The target was a bacterial TRASH domain-containing protein: MITDPVCGKRINRGKAHAVVEHEGVAYSLCCPLCQAEFERNPRTYAKPALGEKARKKPDRHPYRGQ

The starting antibody Fv, its heavy chain (HC) and light chain (LC) each numbered sequentially, was: VH: QVQLVQSGAEVKKPGASVKVSCKASGYTFIRDTIHWVRQAPGQGLEWMGEIKVIFGLTNYNEKFKSRVTMTRDTSTSTVYMELSSLRSEDTAVYYCARTNAESPDVLWGQGTTVTVSS VL: DIQMTQSPSSLSASVGDRVTITCRASQGIYDDLAWYQQKPGKAPKLLIYSASSLITGVPSRFSGSGSGTDFTFTISSLQPEDIATYYCQQEYDDPLTFGQGTKLEIK

Predicted starting complex, target first:
């Protein structure tokens, strides 16, 4: 369960419209308006406790575009 | 100190409309999603829809979509839910509830009783 | 729509008893499940979010578990103030839906 940092809607990360990384933390946004607002004002909304540490699915190819 | 305060009880006739208010106090509510949930006497809870306060963007339960309108007035920290074409089965307590990014908790208003009787 | 089915619909138990309520979703909802307590004449109160996470200030005798479709709410030692109706709610997909409720009484 994740909360959209812009609008406060609770969403499952698999149902997010977008996931946006800011300073190593992934934030889930529930709609295009929330995504645009987050990207315009990341410092206003980005609190690490609201996101997840940015990490890939288990990636077994460490040589991909590092 | 943070609370949602709803408007008072209403008695309506079938076919009328009702507009319930929900005022946020003790905090800045722009980043809230406000949900409306109703409960008929002796029955369970039914989600009616939500409004993202920052955009005024609504999402309605399809069951109510043709009859419900949710709006907000950011200058008064208030959201409204209007239900039209009332019928006896709309008799219920109507709650507003908020979610936001600052807490996993959900804040509930005290409820507004709407009675629809002929 | 995702239907949430609670069992039992009502329950009588004694102070000190372990109480268990179950909730089943009509499709997988991961851990996107909340448990609410509602006392007569009052708004619902959130106790547990994300299936197993306690809201701050909720007594530790309350717990939740499960994922996918099958969820369990437990009161480890029933207290008199726990008399209420309990609801599960899925937060996975719109429309958000509640279980029909479980009315808990002291015998």
């Amino acid at each position: 369960m994740i909360t959209d940092p812009v609008c406060g809607k609770r969403i499952n990360r698999g149902k997010a419209h977008a996931v946006v990384e800011h300073e190593g933390v992934a934030y889930s946004l529930c709609c295009p308006l929330c995504q645009a607002e987050f990207e315009r004002n990341p410092r206003t909304y980005a609190k690490p406790a609201l996101g997840e540490k940015a990490r890939k699915k288990p990636d077994r190819h460490p040589y991909r575009g590092q | 100190q943070v609370q949602l305060v709803q408007s008072g009880a209403e008695v309506k006739k079938p076919g009328a409309s009702v507009k319930v208010s929900c005022k946020a106090s003790g905090y800045t509510f722009i980043r809230d999603t406000i949900h409306w949930v109703r409960q008929a006497p002796g029955q369970g809870l039914e989600w009616m829809g939500e409004i993202k306060v920052i955009f005024g963007l609504t999402n309605y339960n399809e069951k109510f979509k043709s009859r419900v309108t949710m709006t907000r007035d950011t200058s008064t920290s208030t959201v409204y839910m209007e239900l039209s074409s009332l019928r006896s089965e709309d008799t219920a307590v109507y709650y507003c509830a908020r979610t936001n990014a600052e807490s996993p908790d959900v804040l509930w208003g005290q409820g507004t009783t709407v009675t629809v009787s002929s | 729509d995702i239907q949430m089915t609670q069992s039992p619909s009502s329950l009588s138990a004694s102070v000190g008893d372990r109480v268990t309520i179950t909730c089943r979703a009509s499709q997988g909802i991961y851990d996107d499940l909340a448990w609410y307590q509602q006392k007569p004449g009052k708004a619902p109160k959130l106790l547990i979010y994300s299936a197993s996470s306690l809201i701050t200030g909720v007594p530790s005798r309350f717990s939740g578990s499960g994922s996918g479709t099958d969820f369990t709410f437990t009161i480890s030692s029933l207290q008199p103030e726990d008399i209420a109706t309990y609801y599960c709610q899925q937060e996975y997909d719109d429309p958000l839906t509640f279980g029909q409720g479980t009315k808990l009484e002291i015998k």

All structures and binding effects here were predicted by a model, not measured in experiments.

We began with HC K52Q, which was predicted to bind about as tightly as the starting antibody, our reference. The lysine had rested against target C7, C30 and C34, and the shorter glutamine kept only C7. HC F55 also lost touch with target V6, and HC A101 with target L50. Those contacts apparently mattered little here, and the reference stayed as it was.

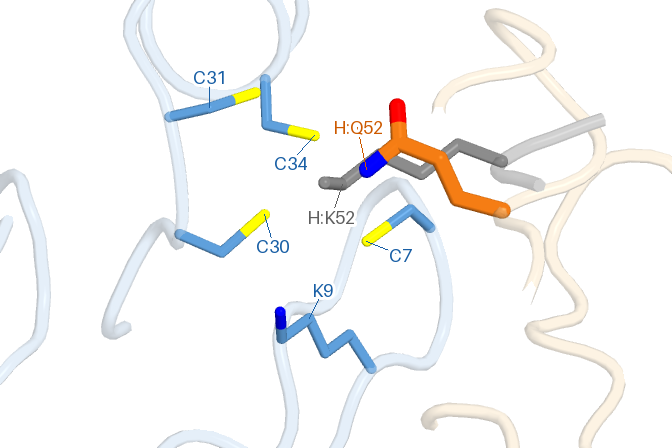
HC K52Q near target C7, K9, C30, C31 and C34, with the old side chain gray, the new one orange and the target blue. These views use one predicted model apiece and draw its polar contacts as dashes; the text follows the consensus of the predictions, so the two can differ.

The next design combined HC L57W/P104A with LC Y92N and was predicted to bind far more weakly. In the reference, HC L57 grazed target C31 and L33, the HC P104 backbone hydrogen-bonded to target R10, and LC Y92 lay against target N12 and K15. The variant could not be placed reliably, so we had no new contacts to read and no single swap to blame.

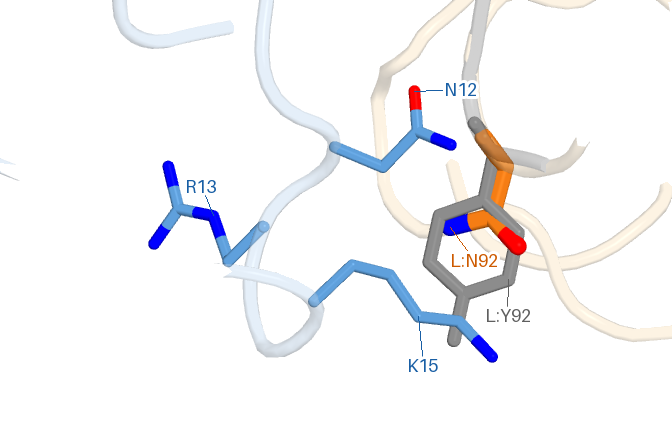
LC Y92N beside target N12, R13 and K15.

With HC N100L, in CDR-H3, the antibody was predicted to bind more weakly. The asparagine had only brushed target T3 and G8, and the leucine design's position on the target was uncertain. Perhaps a branched, nonpolar side chain sat poorly so near the target's backbone, but such faint contacts could not establish that.

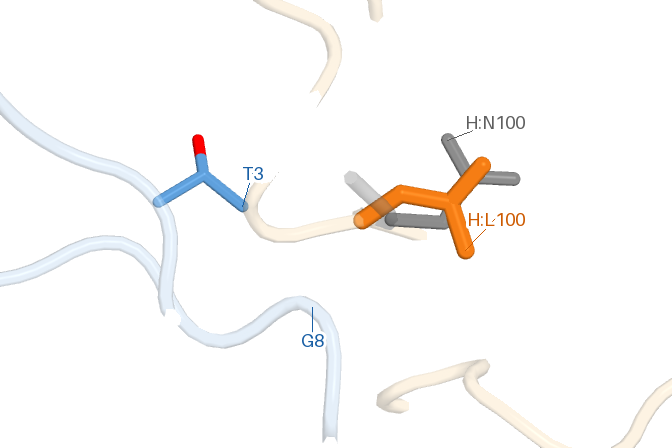
HC N100L laid onto the reference pose, with target T3 and G8.

Over in CDR-L1, LC Y30E gave a design predicted to bind more tightly. Where the tyrosine had scarcely reached target N12, glutamate formed a hydrogen bond with it. A carboxylate is a good acceptor for an asparagine's amide, so the gain plausibly came from turning a glancing contact into a specific one. This design became the reference.

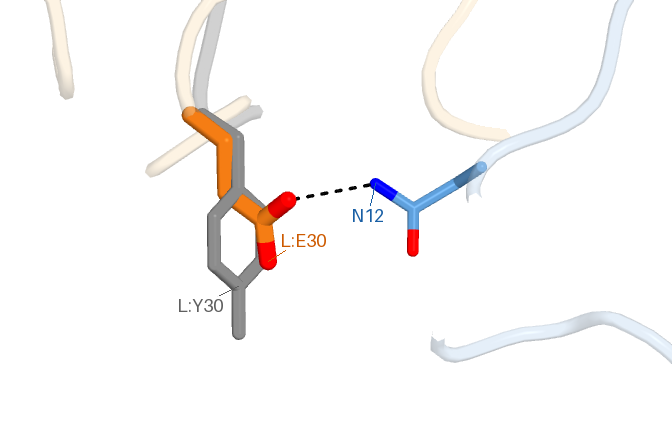
LC Y30E next to target N12.

Then came HC I54M, in CDR-H2, predicted to bind much more weakly than that reference. Isoleucine had made a nonpolar contact with target V6, while the methionine design yielded no trustworthy arrangement. Methionine is also hydrophobic, though longer and more flexible, and the contacts did not explain so large a drop.

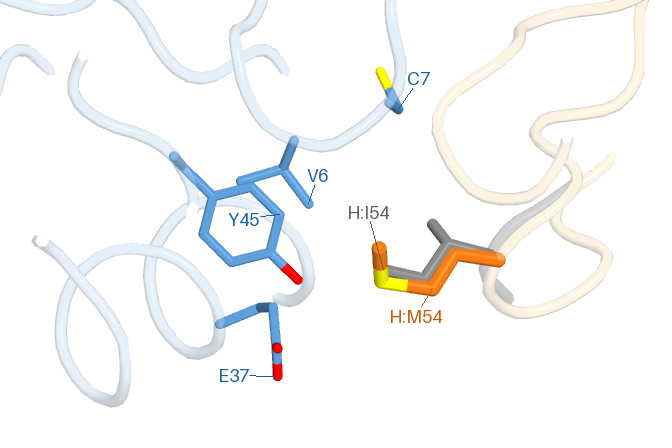
HC I54M laid onto the reference pose, among target V6, C7, E37 and Y45.

HC N100S left predicted binding essentially unchanged. Serine skimmed target T3 and G8 just as asparagine had, although neighboring HC A101 lost its contact with target L50. Set beside the leucine result, this suggested that a small polar residue was easier to accommodate here. The swap was not kept.

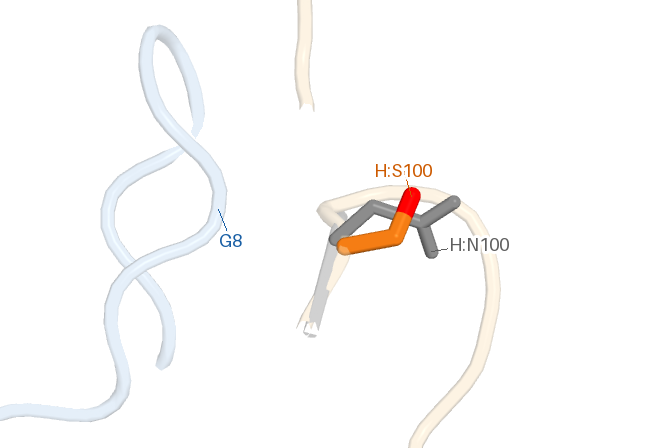
HC N100S beside target G8.

The design carrying LC Y92E, in CDR-L3, was predicted to bind more weakly. Glutamate made a hydrogen bond to target N12 but gave up the tyrosine's packing against N12 and K15, and LC D93 stopped packing against K15 as well. Notice the contrast with LC position 30, where the same swap gained a bond to the same asparagine. Here the ring had been covering target surface, and that was probably worth more than the new bond.

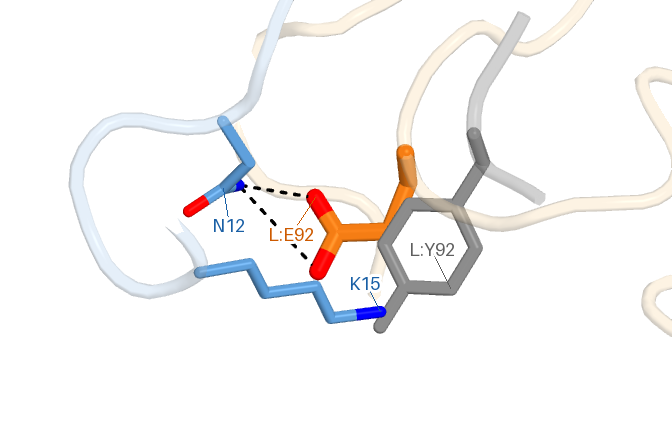
LC Y92E with target N12 and K15.

Next, HC D32G/K52I/N100G changed all three heavy-chain loops, and the design was predicted to bind more tightly. The glycines stayed in marginal contact, HC G32 with target C7 and HC G100 with target T3 and G8. Isoleucine kept the lysine's contact with target C7 but not C34. Elsewhere, the LC Y92 backbone gained a hydrogen bond to target K15, HC R31 no longer sat near the like-charged target K47, and HC I54 and F55 came off target V6.

A nonpolar residue may have suited the cysteine better, or the glycines may have let the loops settle and eased repulsion. No swap could be credited alone, and all three went into the new reference.

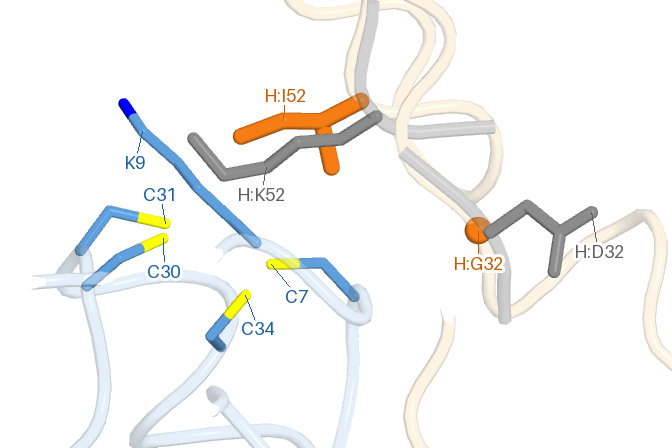
HC D32G/K52I near target C7, K9, C30, C31 and C34.

With HC T33H/F55E/L57G, the model expected far weaker binding. HC T33 had hydrogen-bonded to the backbone of target C7 through both its own backbone and its hydroxyl. HC F55 had leaned on L33 and C34 in a target helix, while HC L57 just reached target C31. No dependable complex emerged. Losing the hydroxyl or putting a charge against that hydrophobic patch could each have been costly, but their effects could not be separated.

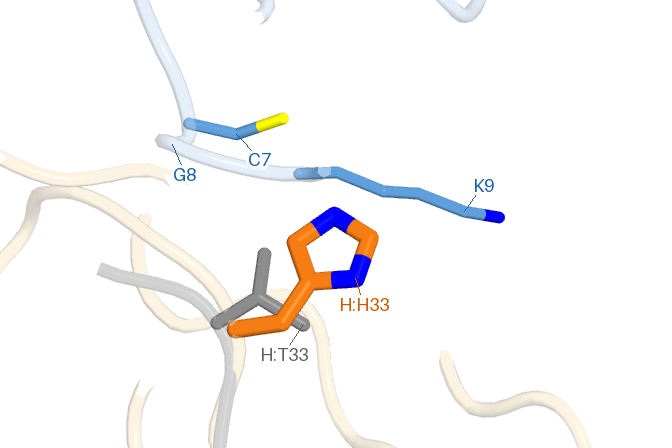
HC T33H laid onto the reference pose, alongside target C7, G8 and K9.

HC T33I together with LC E91V/Y92D was also predicted to bind far more weakly. The swaps removed the hydroxyl that bonded to target C7, the LC E91 carboxylate that paired with target R10, and the ring that covered target N12 and K15. With the variant's placement unresolved, any of these losses might have contributed.

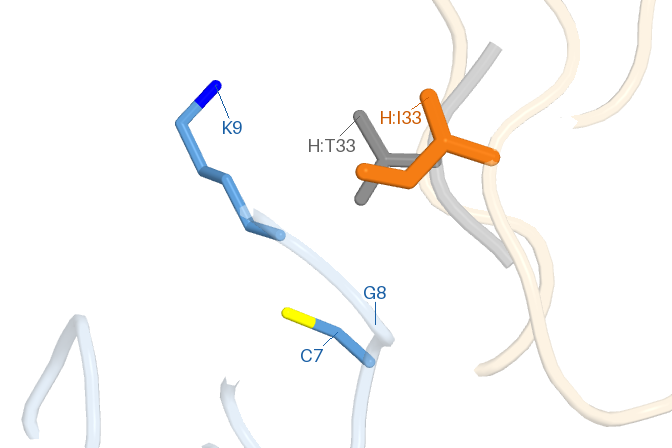
HC T33I beside target C7, G8 and K9.

A conservative swap in CDR-H3, HC V106L, was predicted to make the antibody bind more tightly. Valine had been at the edge of contact with target R10, and leucine had no consistent target contact at all. Meanwhile, HC F55 gained packing against target E37, and LC Y92 lost its packing against target N12. The direct contacts did not explain the gain, which may have come from a shift in how the loop sat. The leucine was carried forward in the new reference.

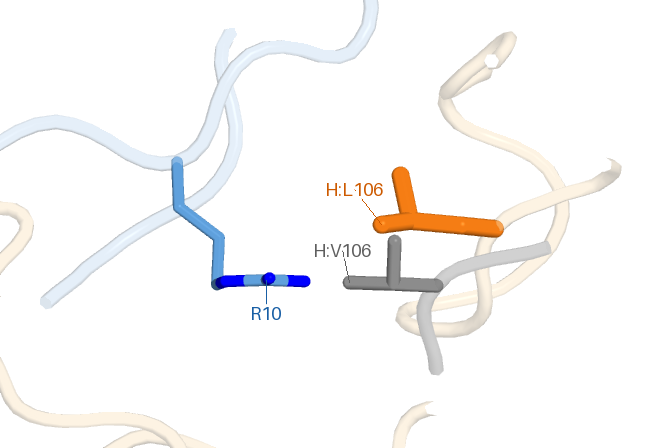
HC V106L and target R10.

When LC E91V was tried alone, the design was predicted to bind far more weakly. Valine still touched target M1, as glutamate had, but the salt bridge to target R10 was gone. This was a clean comparison, and it suggested that the charge pairing was central to the interface. Nonpolar contact apparently could not stand in for the arginine's acidic partner.

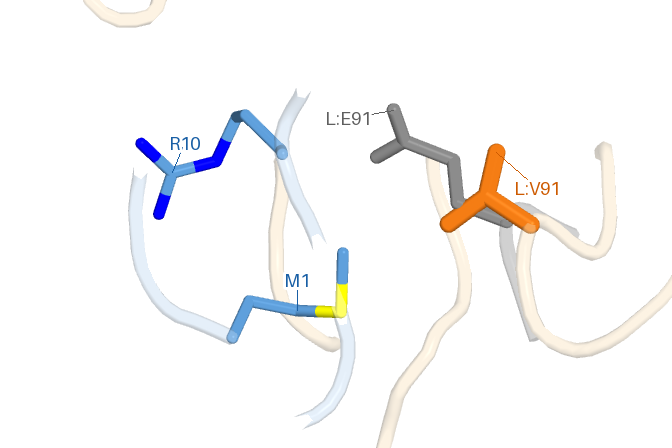
LC E91V with target M1 and R10.

Back in CDR-H1, HC G32N weakened predicted binding. Glycine had lightly touched target V6 and C7, and asparagine grazed only C7. The larger changes lay elsewhere: HC R31 gained a hydrogen bond to the backbone of target T44, HC I54 met target V6, and HC L57 met target L33, while HC F55 left target E37 and HC A101 left target P5. Adding a side chain may have nudged the loops into a poorer fit despite the new contacts.

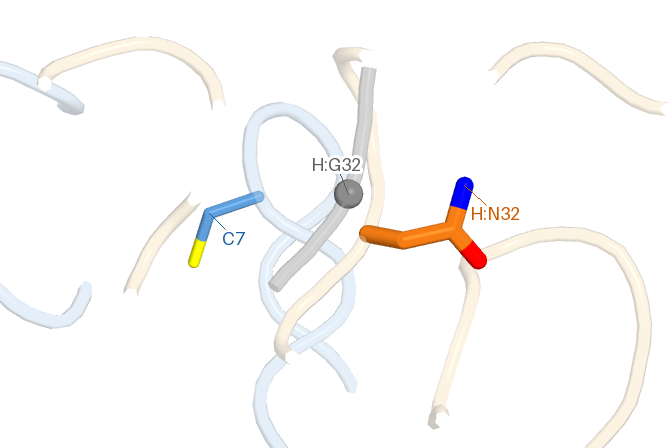
HC G32N next to target C7.

The design pairing HC I52V/F55Y with LC D31G was predicted to bind much more weakly. HC I52 had nestled against target C7 and K9, and HC F55 against target L33, C34 and E37, while LC D31 hardly reached target M1. The model found no convincing placement afterward. Trimming a methyl group or adding a hydroxyl might have disturbed a close fit, though the light-chain glycine could not be ruled out.

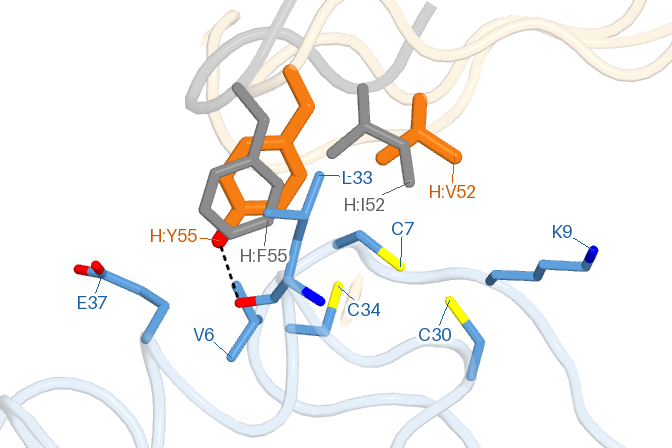
HC I52V/F55Y among target C7, K9, L33, C34 and E37.

Much weaker binding was also predicted for HC T99I/G100L with LC D31Y. Threonine had hydrogen-bonded to the backbone of target G8, and isoleucine, lacking a hydroxyl, merely rested there. HC L100 and LC Y31 lost their predecessors' faint contacts with target G8 and M1, respectively. The missing hydrogen bond was a reasonable suspect, but remember that leucine at HC position 100 had already fared poorly on its own.

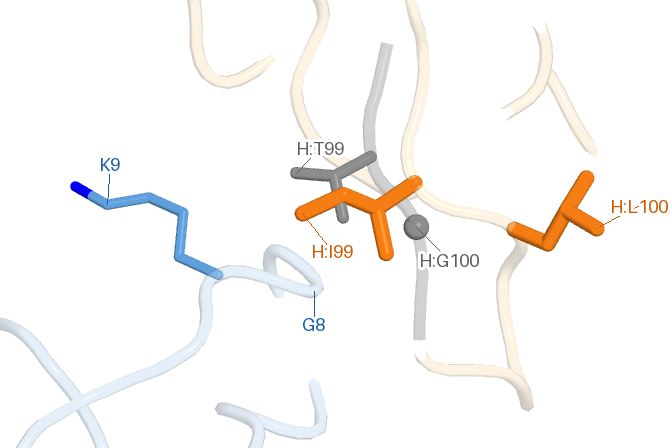
HC T99I/G100L beside target G8 and K9.

HC I54M then came up on the current reference, and was predicted to bind about equally well. Methionine kept the isoleucine's contact with target E37 and added V6, while HC F55 lost E37, perhaps an even trade. The same swap had been very damaging earlier, so its effect seemed to depend on the surrounding loops, which had since changed. The reference retained isoleucine.

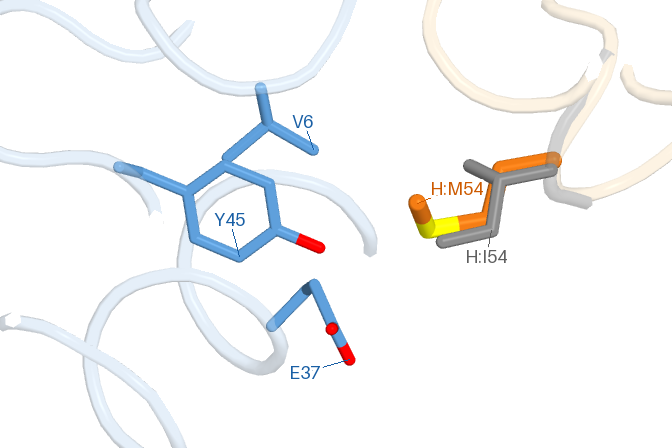
HC I54M near target V6, E37 and Y45.

HC P104M joined with LC E30R/E91R gave a design predicted to bind far more weakly. LC R91 still touched target M1, but it replaced the salt bridge to target R10 with a like charge. LC R30 bonded to the backbone of target R13 in place of N12. HC M104 kept its backbone bond to target R10 and added packing there. HC T99, G100 and S103 also gained contacts with R10, while LC Y49 lost its own. Those gains apparently could not offset the charge reversals, a reading consistent with LC E91V, although these swaps were not tested separately.

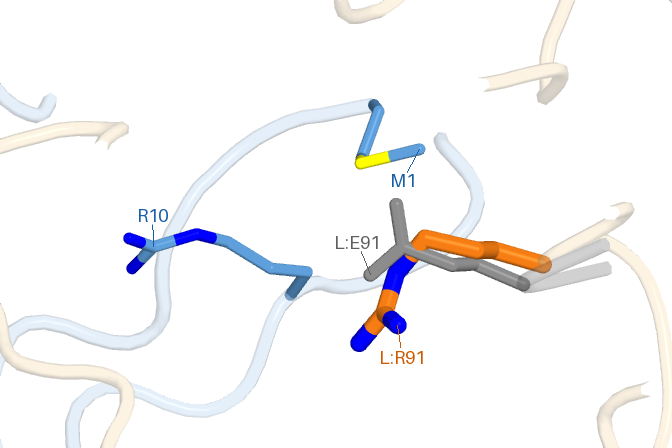
LC E91R with target M1 and R10.

So the best design overall carried HC D32G/K52I/N100G/V106L and LC Y30E. It had a confidently modelled interface and was predicted to bind far more tightly than the starting antibody. Its sequence was: VH: QVQLVQSGAEVKKPGASVKVSCKASGYTFIRGTIHWVRQAPGQGLEWMGEIIVIFGLTNYNEKFKSRVTMTRDTSTSTVYMELSSLRSEDTAVYYCARTGAESPDLLWGQGTTVTVSS VL: DIQMTQSPSSLSASVGDRVTITCRASQGIEDDLAWYQQKPGKAPKLLIYSASSLITGVPSRFSGSGSGTDFTFTISSLQPEDIATYYCQQEYDDPLTFGQGTKLEIK

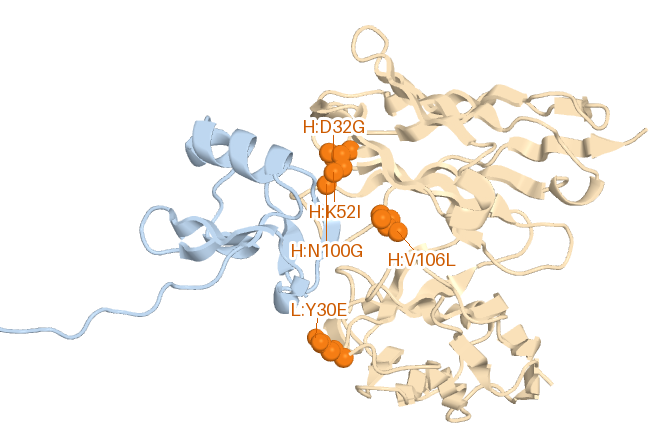
The whole final complex, with the target pale blue, the binder pale orange and the side chains that differ from the start as orange spheres.

What, then, did this target want? The predictions most clearly favored an acidic partner for target R10, supplied by LC E91. In the same vein, HC E50 paired with target K9 and LC D93 with target K15, though neither was varied. They also favored a hydrogen-bond acceptor at LC position 30 for target N12, and an aromatic ring at LC position 92 against target K15.

On the heavy chain, the favored design kept threonines at 33 and 99, whose hydroxyls reached the target backbone at C7 and G8. It set hydrophobic HC I52 against target C7 and K9, and HC F55 against the helix bearing L33, C34 and E37. Support for these choices came from combined swaps, so it was less direct. Around them, the predictions preferred glycine at HC 32, a small residue at HC 100 and leucine at HC 106, probably for reasons of loop shape.

They argued against removing or reversing the charge facing target R10, trading the LC Y92 ring for a polar group, putting leucine at HC 100 and, more tentatively, giving up either threonine or making HC 55 more polar. And as HC I54M showed, a swap's predicted effect could change once its neighbors had changed.